A phenylalanine sits on a strand of the bacterial HicB-like antitoxin domain-containing protein, with a helix and acidic loops nearby. Its ring and the surface around it form the site for this nanobody design.

Target sequence: MRYFIALVHKDRDSAFGISFPDLPAVFSAADEEEDLTACAIEALRLWAEDEILPMPSSYDEISSRQDIRTQLAEGAFLTRVPFIEDTTRTVRANVTFDKGMLEAIDKAAKERGLTRSAFLASAARKDIEAA

Starting nanobody: EVQLVESGGRLVRTGGSLRLSCAASGYIPKKYYMGWFRQAPGKEREVVAAIFVDFGLPWYADSVKGRFTISRDNAKNTVYLQMNSLKPEDTAVYYCARYDGNTIVGRRPELYDYWGQGTQVTVSS

Co-folded model of the target and the binder:
Amino acid sequence: MRYFIALVHKDRDSAFGISFPDLPAVFSAADEEEDLTACAIEALRLWAEDEILPMPSSYDEISSRQDIRTQLAEGAFLTRVPFIEDTTRTVRANVTFDKGMLEAIDKAAKERGLTRSAFLASAARKDIEAA
Amino acid sequence: EVQLVESGGRLVRTGGSLRLSCAASGYIPKKYYMGWFRQAPGKEREVVAAIFVDFGLPWYADSVKGRFTISRDNAKNTVYLQMNSLKPEDTAVYYCARYDGNTIVGRRPELYDYWGQGTQVTVSS
Repeated sequence: MRYFIALVHKDRDSAFGISFPDLPAVFSAADEEEDLTACAIEALRLWAEDEILPMPSSYDEISSRQDIRTQLAEGAFLTRVPFIEDTTRTVRANVTFDKGMLEAIDKAAKERGLTRSAFLASAARKDIEAA
Repeated sequence: EVQLVESGGRLVRTGGSLRLSCAASGYIPKKYYMGWFRQAPGKEREVVAAIFVDFGLPWYADSVKGRFTISRDNAKNTVYLQMNSLKPEDTAVYYCARYDGNTIVGRRPELYDYWGQGTQVTVSS
């Protein structure tokens, strides 16, 4: 998992504008502050469909840039955006659950037409990306 | 009924300057993206610049960065492309385009929903 730094802008009458110092061609916008991370993640996914994501710069590297410092002084802010790389490679893992919980997991997976593994991966992704 | 009309394309000498305009009419959403694309003969359409019109946040392709400036006039529903230090390789038909979604990747013309008819820019030696 990699973290990309997003630069967020907001004027009194605008949506939140989202840009990425490491990906200057990528933009997103959110109507509400609570949607920032989800909108930022979707923008990174759209880019990654056809392009290679660069190695993300650190917070310190980005925050020390003069152009970024100028924008921060004007009221913009930086946030960290988690990005889970999708690969075609799977690995096996052993896990232990309470019996009742595992039964609930399997029931929920079956209701969605998913395997146990697919359901668990989907649920974990949602929780990780909501953080 | 959504219409984008480019204007301002003409013949200029190398090193010259030119300003393109893209006037929008029809339904105008609260937030949208405008982009300038160009297509030279025998080449694929390529992105030049884009702007998130609500906030005025611009982006530029590397080939034009520092020479071109995208801007907006929301009162006129018009987006501009100021082109300075023009080179013969800037010769192309320039198109404006609009995307009404939340997220844009400047290199992805398939994301844009509406396109203008284009304006010819020719840069002579």

Every structure and binding change here is computed, not measured. Each mutant carries one edit to the nanobody and is compared with the parent, the best design so far. Residues are numbered sequentially along each chain, not by an antibody scheme.

## Arginine in place of Asn102

In the nanobody's CDR3 loop, Asn102 makes a backbone-to-backbone hydrogen bond with target Ala29. Arginine here is predicted to impair binding. The mutant cannot be placed reliably on the target, so the cause is unclear.

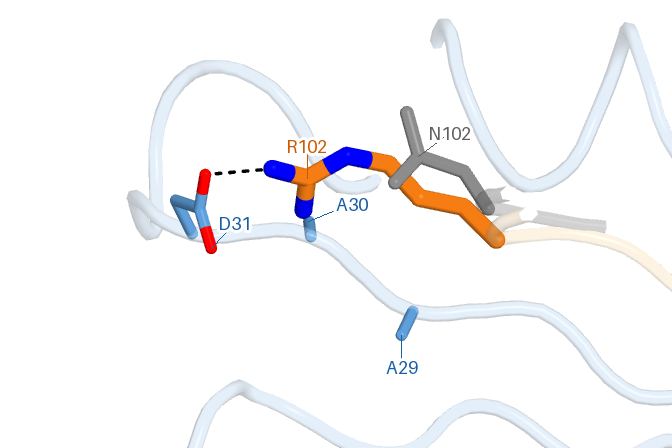
Arginine (orange) in place of Asn102 (gray), with target Ala29, Ala30 and Asp31 (blue). Each close-up shows one of several predicted models, with close polar atoms joined by dashes; the description keeps to bonds found in a majority of the models.

## Arginine in place of Trp59

Trp59, in CDR2, lies against target Pro24, Ala25 and Phe27 and hydrogen-bonds to the Pro24 backbone. With arginine, predicted binding is weaker. No trustworthy complex emerges, but a flexible, charged chain probably suits this nonpolar patch less than a broad ring does.

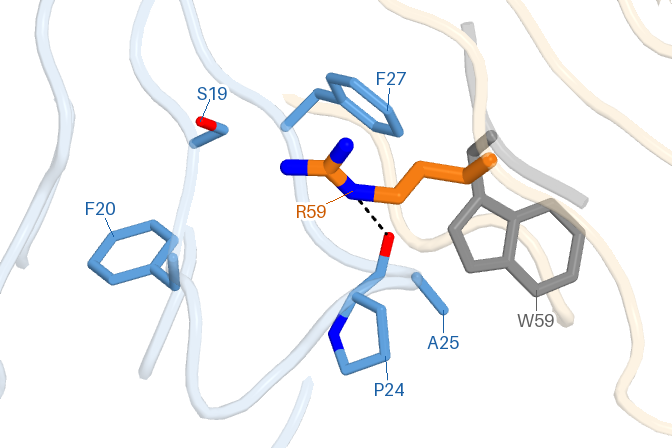
Arginine in place of Trp59, with target Pro24, Ala25 and Phe27.

## Threonine in place of Arg107

Arg107 in CDR3 only grazes target Trp47 and Glu51. Threonine is expected to help, and this mutant becomes the parent.

The new residue merely brushes target Ala25. Elsewhere, binder Thr103 gains a hydrogen bond to target Glu42 and binder Arg108 gains one to the target's Trp47 backbone, while binder Trp59 loses its bond to target Pro24. Removing the arginine may let the rest of CDR3 settle against the helix.

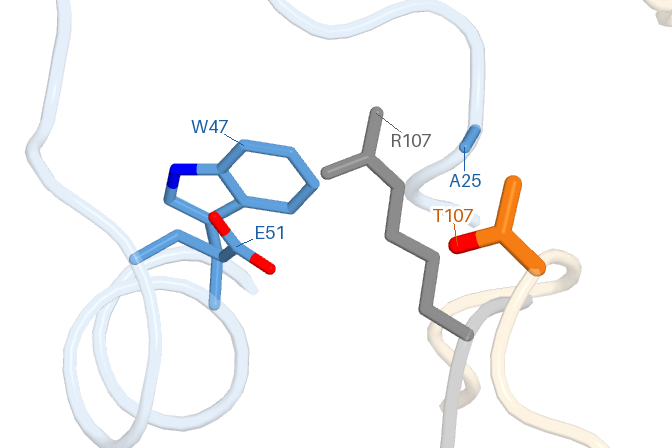
Threonine in place of Arg107, with target Ala25, Trp47 and Glu51.

## Glutamine in place of Tyr33

From CDR1, Tyr33 rests on the target's central ring, Phe27. Glutamine is expected to reduce affinity sharply. How this mutant sits is uncertain, though the loss of ring-against-ring packing is a likely cost.

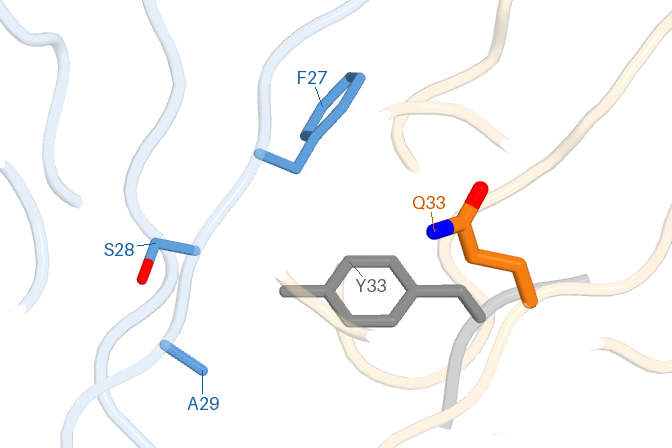
Glutamine in place of Tyr33, with target Phe27, Ser28 and Ala29.

## Tryptophan in place of Val105

Val105 in CDR3 nestles against Leu46 and Trp47 on the target's helix. Predicted binding is far weaker with tryptophan. There is no dependable arrangement to inspect, but the double ring may be too large for the space.

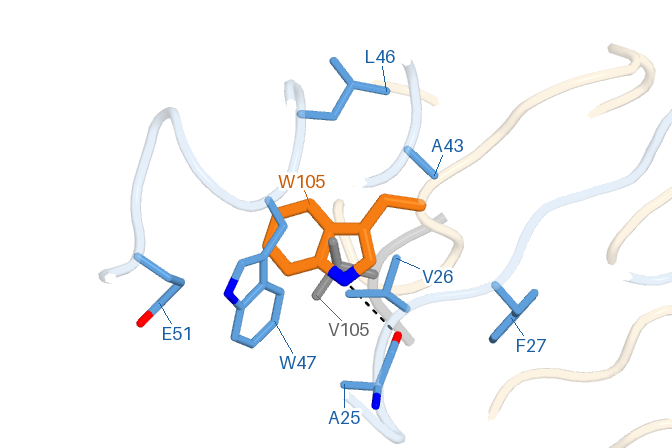
Tryptophan in place of Val105, with target Val26, Leu46 and Trp47.

## Leucine in place of Val105

Leucine adds just one carbon to the side chain touching target Leu46 and Trp47. The edit is expected to hurt.

Leucine keeps both contacts and reaches target Val26, but binder Thr103 and Arg108 lose hydrogen bonds to the helix. Extra bulk seems to nudge the loop out of position, which would also fit the larger penalty for tryptophan.

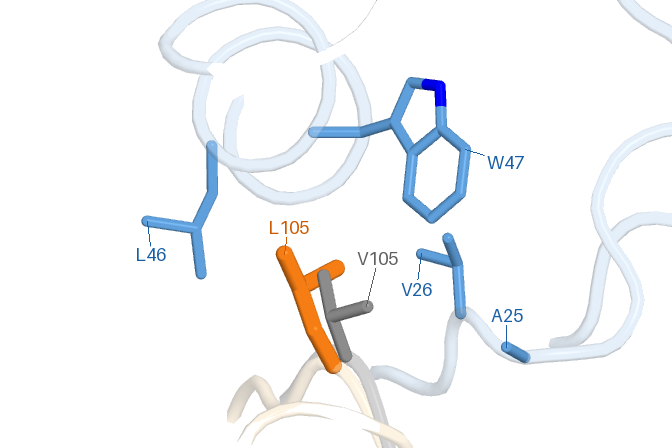
Leucine in place of Val105, with target Val26, Leu46 and Trp47.

## Arginine in place of Asp54

Asp54 in CDR2 touches target Ser14 and hydrogen-bonds to the backbone of target Ala15. Reversing its charge with arginine is predicted to improve binding, so the edit joins Thr107 in the parent.

Arginine gives up that hydrogen bond, stays against Ser14 and forms a salt bridge with target Asp11. With target Asp13 also nearby, this acidic corner probably prefers a positive neighbor to a negative one.

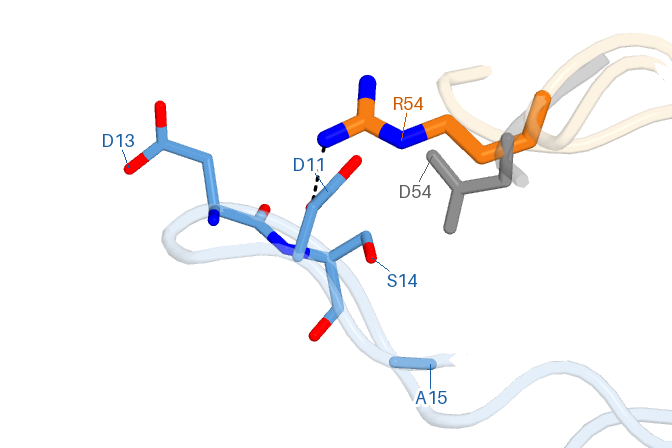
Arginine in place of Asp54, with target Asp11, Asp13, Ser14 and Ala15.

## Tyrosine in place of Phe52

Phe52 in CDR2 presses on target Gly17 and Phe27, and tyrosine adds a hydroxyl to its ring. This is predicted to diminish binding greatly.

The ring keeps both partners, but binder Asn102 loses packing and a hydrogen bond at target Ala29. These shifts don't clearly explain so large a drop. One possibility is that the hydroxyl is buried without a hydrogen-bond partner.

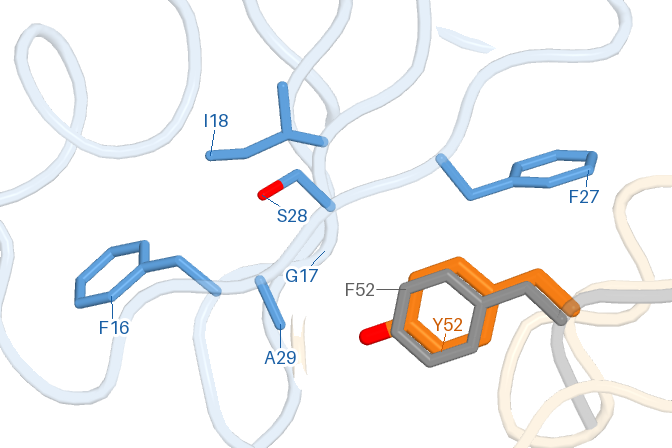
Tyrosine in place of Phe52, with target Gly17, Phe27 and Ala29.

## Valine in place of Gly106

Gly106 in CDR3 meets target Ala25 through a hydrogen bond between their backbones. Valine is predicted to boost binding greatly and is carried forward.

The bond survives, and the new side chain covers target Ala25 and Phe27. Binder Leu57 also gains contact with Phe27, although binder Phe52 leaves target Gly17 and binder Asn102 loses its backbone pairing with target Ala29. Valine likely fills a nonpolar gap, and it may also stiffen the loop.

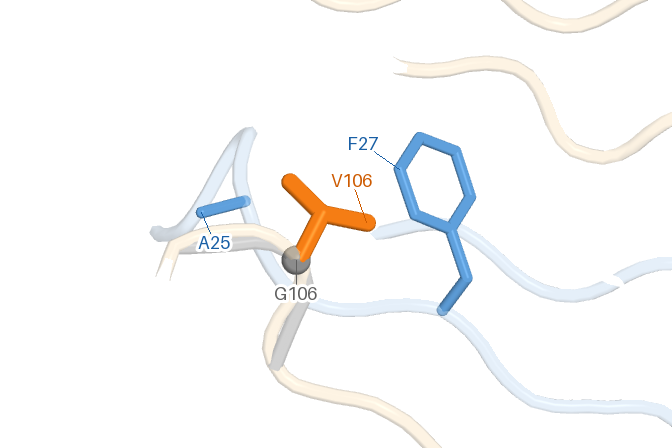
Valine in place of Gly106, with target Ala25 and Phe27.

## Glutamine in place of Phe55

Phe55 in CDR2 spreads across target His9, Asp11, Ala15, Phe16 and Gly17. Glutamine is expected to reduce affinity.

Of those partners it keeps only His9, while adding a hydrogen bond to target Ser14. Binder Arg54 also loses its salt bridge. The new polar bond apparently cannot repay the loss of the ring's broad packing.

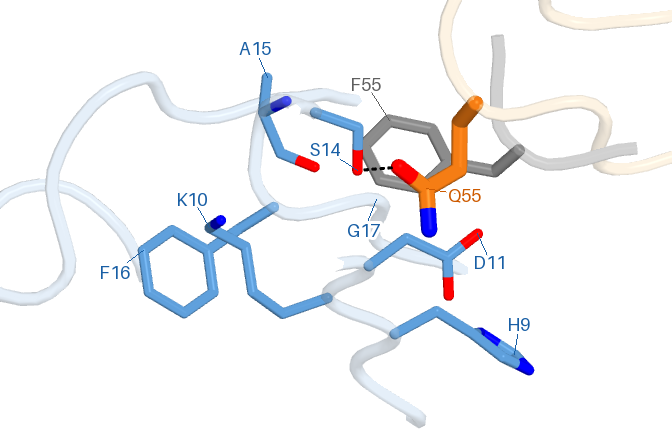
Glutamine in place of Phe55, with target His9, Asp11 and Ser14 through Gly17.

## Leucine in place of Tyr33

This edit swaps the ring resting on target Phe27 for a branched hydrocarbon. Predicted binding is weaker.

Leucine still touches Phe27, while binder Asn102 trades its contacts with target Ser28 and Ala29 for a backbone pairing with Ala29. Taken with the glutamine mutant, this suggests that a nonpolar side chain does only part of an aromatic ring's job here.

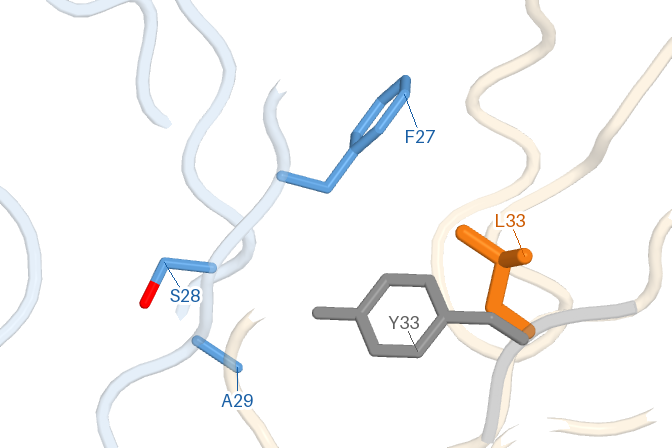
Leucine in place of Tyr33, with target Phe27, Ser28 and Ala29.

## Lysine in place of Arg54

The parent's Arg54 forms a salt bridge with target Asp11. Lysine leaves predicted binding about the same, and arginine stays.

Lysine only skims target Asp11, Asp13 and Ala15. Since the bridge appears dispensable, the earlier gain may owe more to replacing a negative charge with a positive one than to any exact pairing.

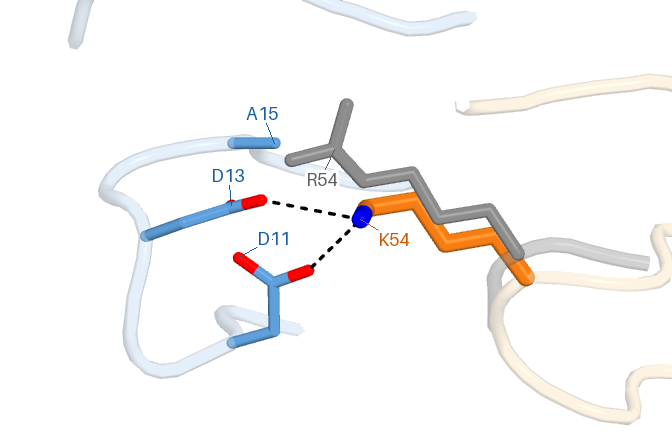
Lysine in place of Arg54, with target Asp11, Asp13 and Ala15.

## Tyrosine in place of Asn102

Asn102 now hydrogen-bonds to target Ser28 and the backbone of target Ala29, which it also leans on. Tyrosine is expected neither to help nor to hurt, and is not kept.

It pairs backbones with Ala29, lies against that residue and target Asp31, and hydrogen-bonds to Asp31. These contacts may simply balance those lost. Bulk alone therefore seems unlikely to explain the earlier arginine result.

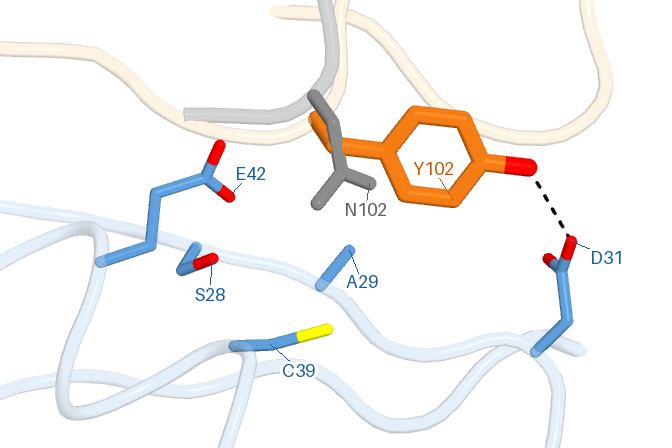
Tyrosine in place of Asn102, with target Ser28, Ala29 and Asp31.

## Threonine in place of Phe55

Threonine puts a short, polar side chain where the ring meets target His9, Asp11 and Ala15 through Gly17. It is predicted to impair binding.

Only a faint contact with Asp11 remains, and binder Arg54 again loses its salt bridge. As with glutamine, the likely problem is the surface left uncovered.

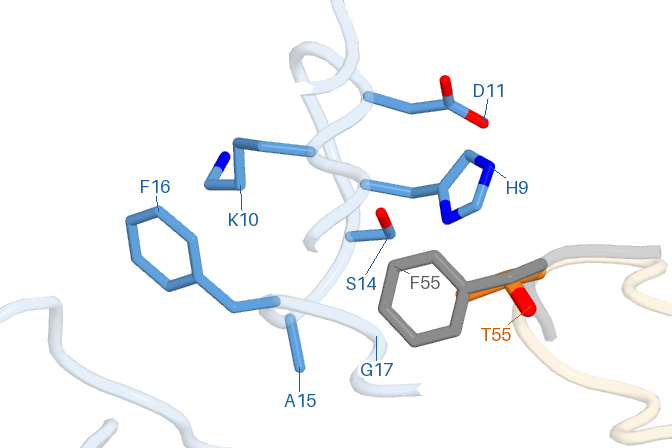
Threonine in place of Phe55, with target His9, Asp11 and Ala15 through Gly17.

## Glutamate in place of Thr107

Thr107 makes only glancing contact with target Ala25. With glutamate, predicted affinity is essentially unchanged, so the parent stands.

Glutamate sits more fully against Ala25, while binder Lys31 slips off target Ala29. That such different residues perform alike suggests the earlier benefit came from removing arginine.

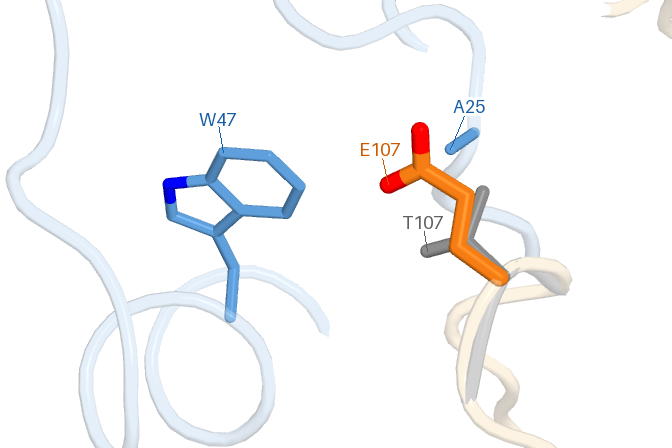
Glutamate in place of Thr107, with target Ala25 and Trp47.

## Glutamine in place of Thr103

Thr103 in CDR3 touches target Ser28, Glu42 and Ala43, hydrogen-bonding to the first two. Glutamine is expected to make little difference, and threonine is retained.

The packing persists without those hydrogen bonds, and binder Asn102 also loses its bond to Ser28. Fit may matter more here than particular polar links.

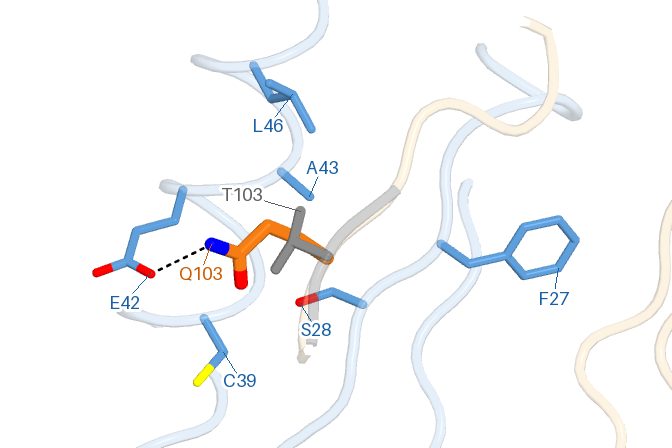
Glutamine in place of Thr103, with target Ser28, Glu42 and Ala43.

## What this target wants

The best design has arginine in place of Asp54, valine in place of Gly106 and threonine in place of Arg107. Its predicted binding is far stronger than the starting nanobody's, and its interface is modelled with confidence.

Final nanobody: EVQLVESGGRLVRTGGSLRLSCAASGYIPKKYYMGWFRQAPGKEREVVAAIFVRFGLPWYADSVKGRFTISRDNAKNTVYLQMNSLKPEDTAVYYCARYDGNTIVVTRPELYDYWGQGTQVTVSS

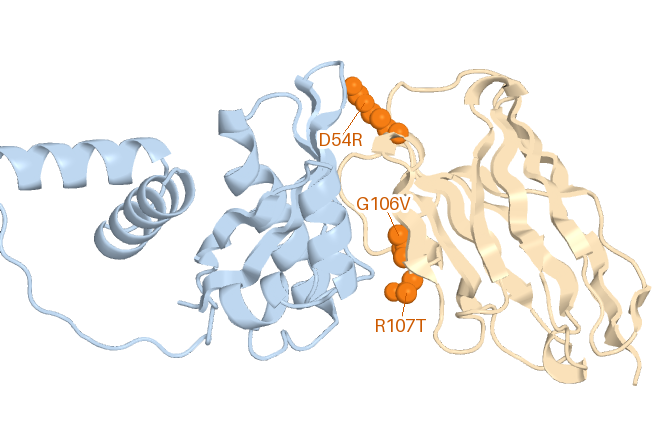
The final complex, with the target pale blue, the nanobody pale orange and the side chains that differ from the start as orange spheres.

The predictions favor nonpolar packing around target Phe27, supplied by binder Tyr33, Phe52, Leu57, Ile104 and Val106. Binder Ile104 and Val106 also anchor CDR3 to the target's backbone. Alongside, the predictions favor keeping binder Phe55 against the target's His9 region, binder Trp59 over target Pro24 and Ala25, and a compact valine at binder position 105 against the helix.

Near target Asp11, either arginine or lysine suits binder position 54. There is also latitude for tyrosine at 102, glutamine at 103 and glutamate at 107. The binder features to avoid, on these predictions, are a missing ring at 33, 55 or 59, an added hydroxyl at 52, extra bulk at 105, glycine at 106, aspartate at 54, and arginine at 102 or 107.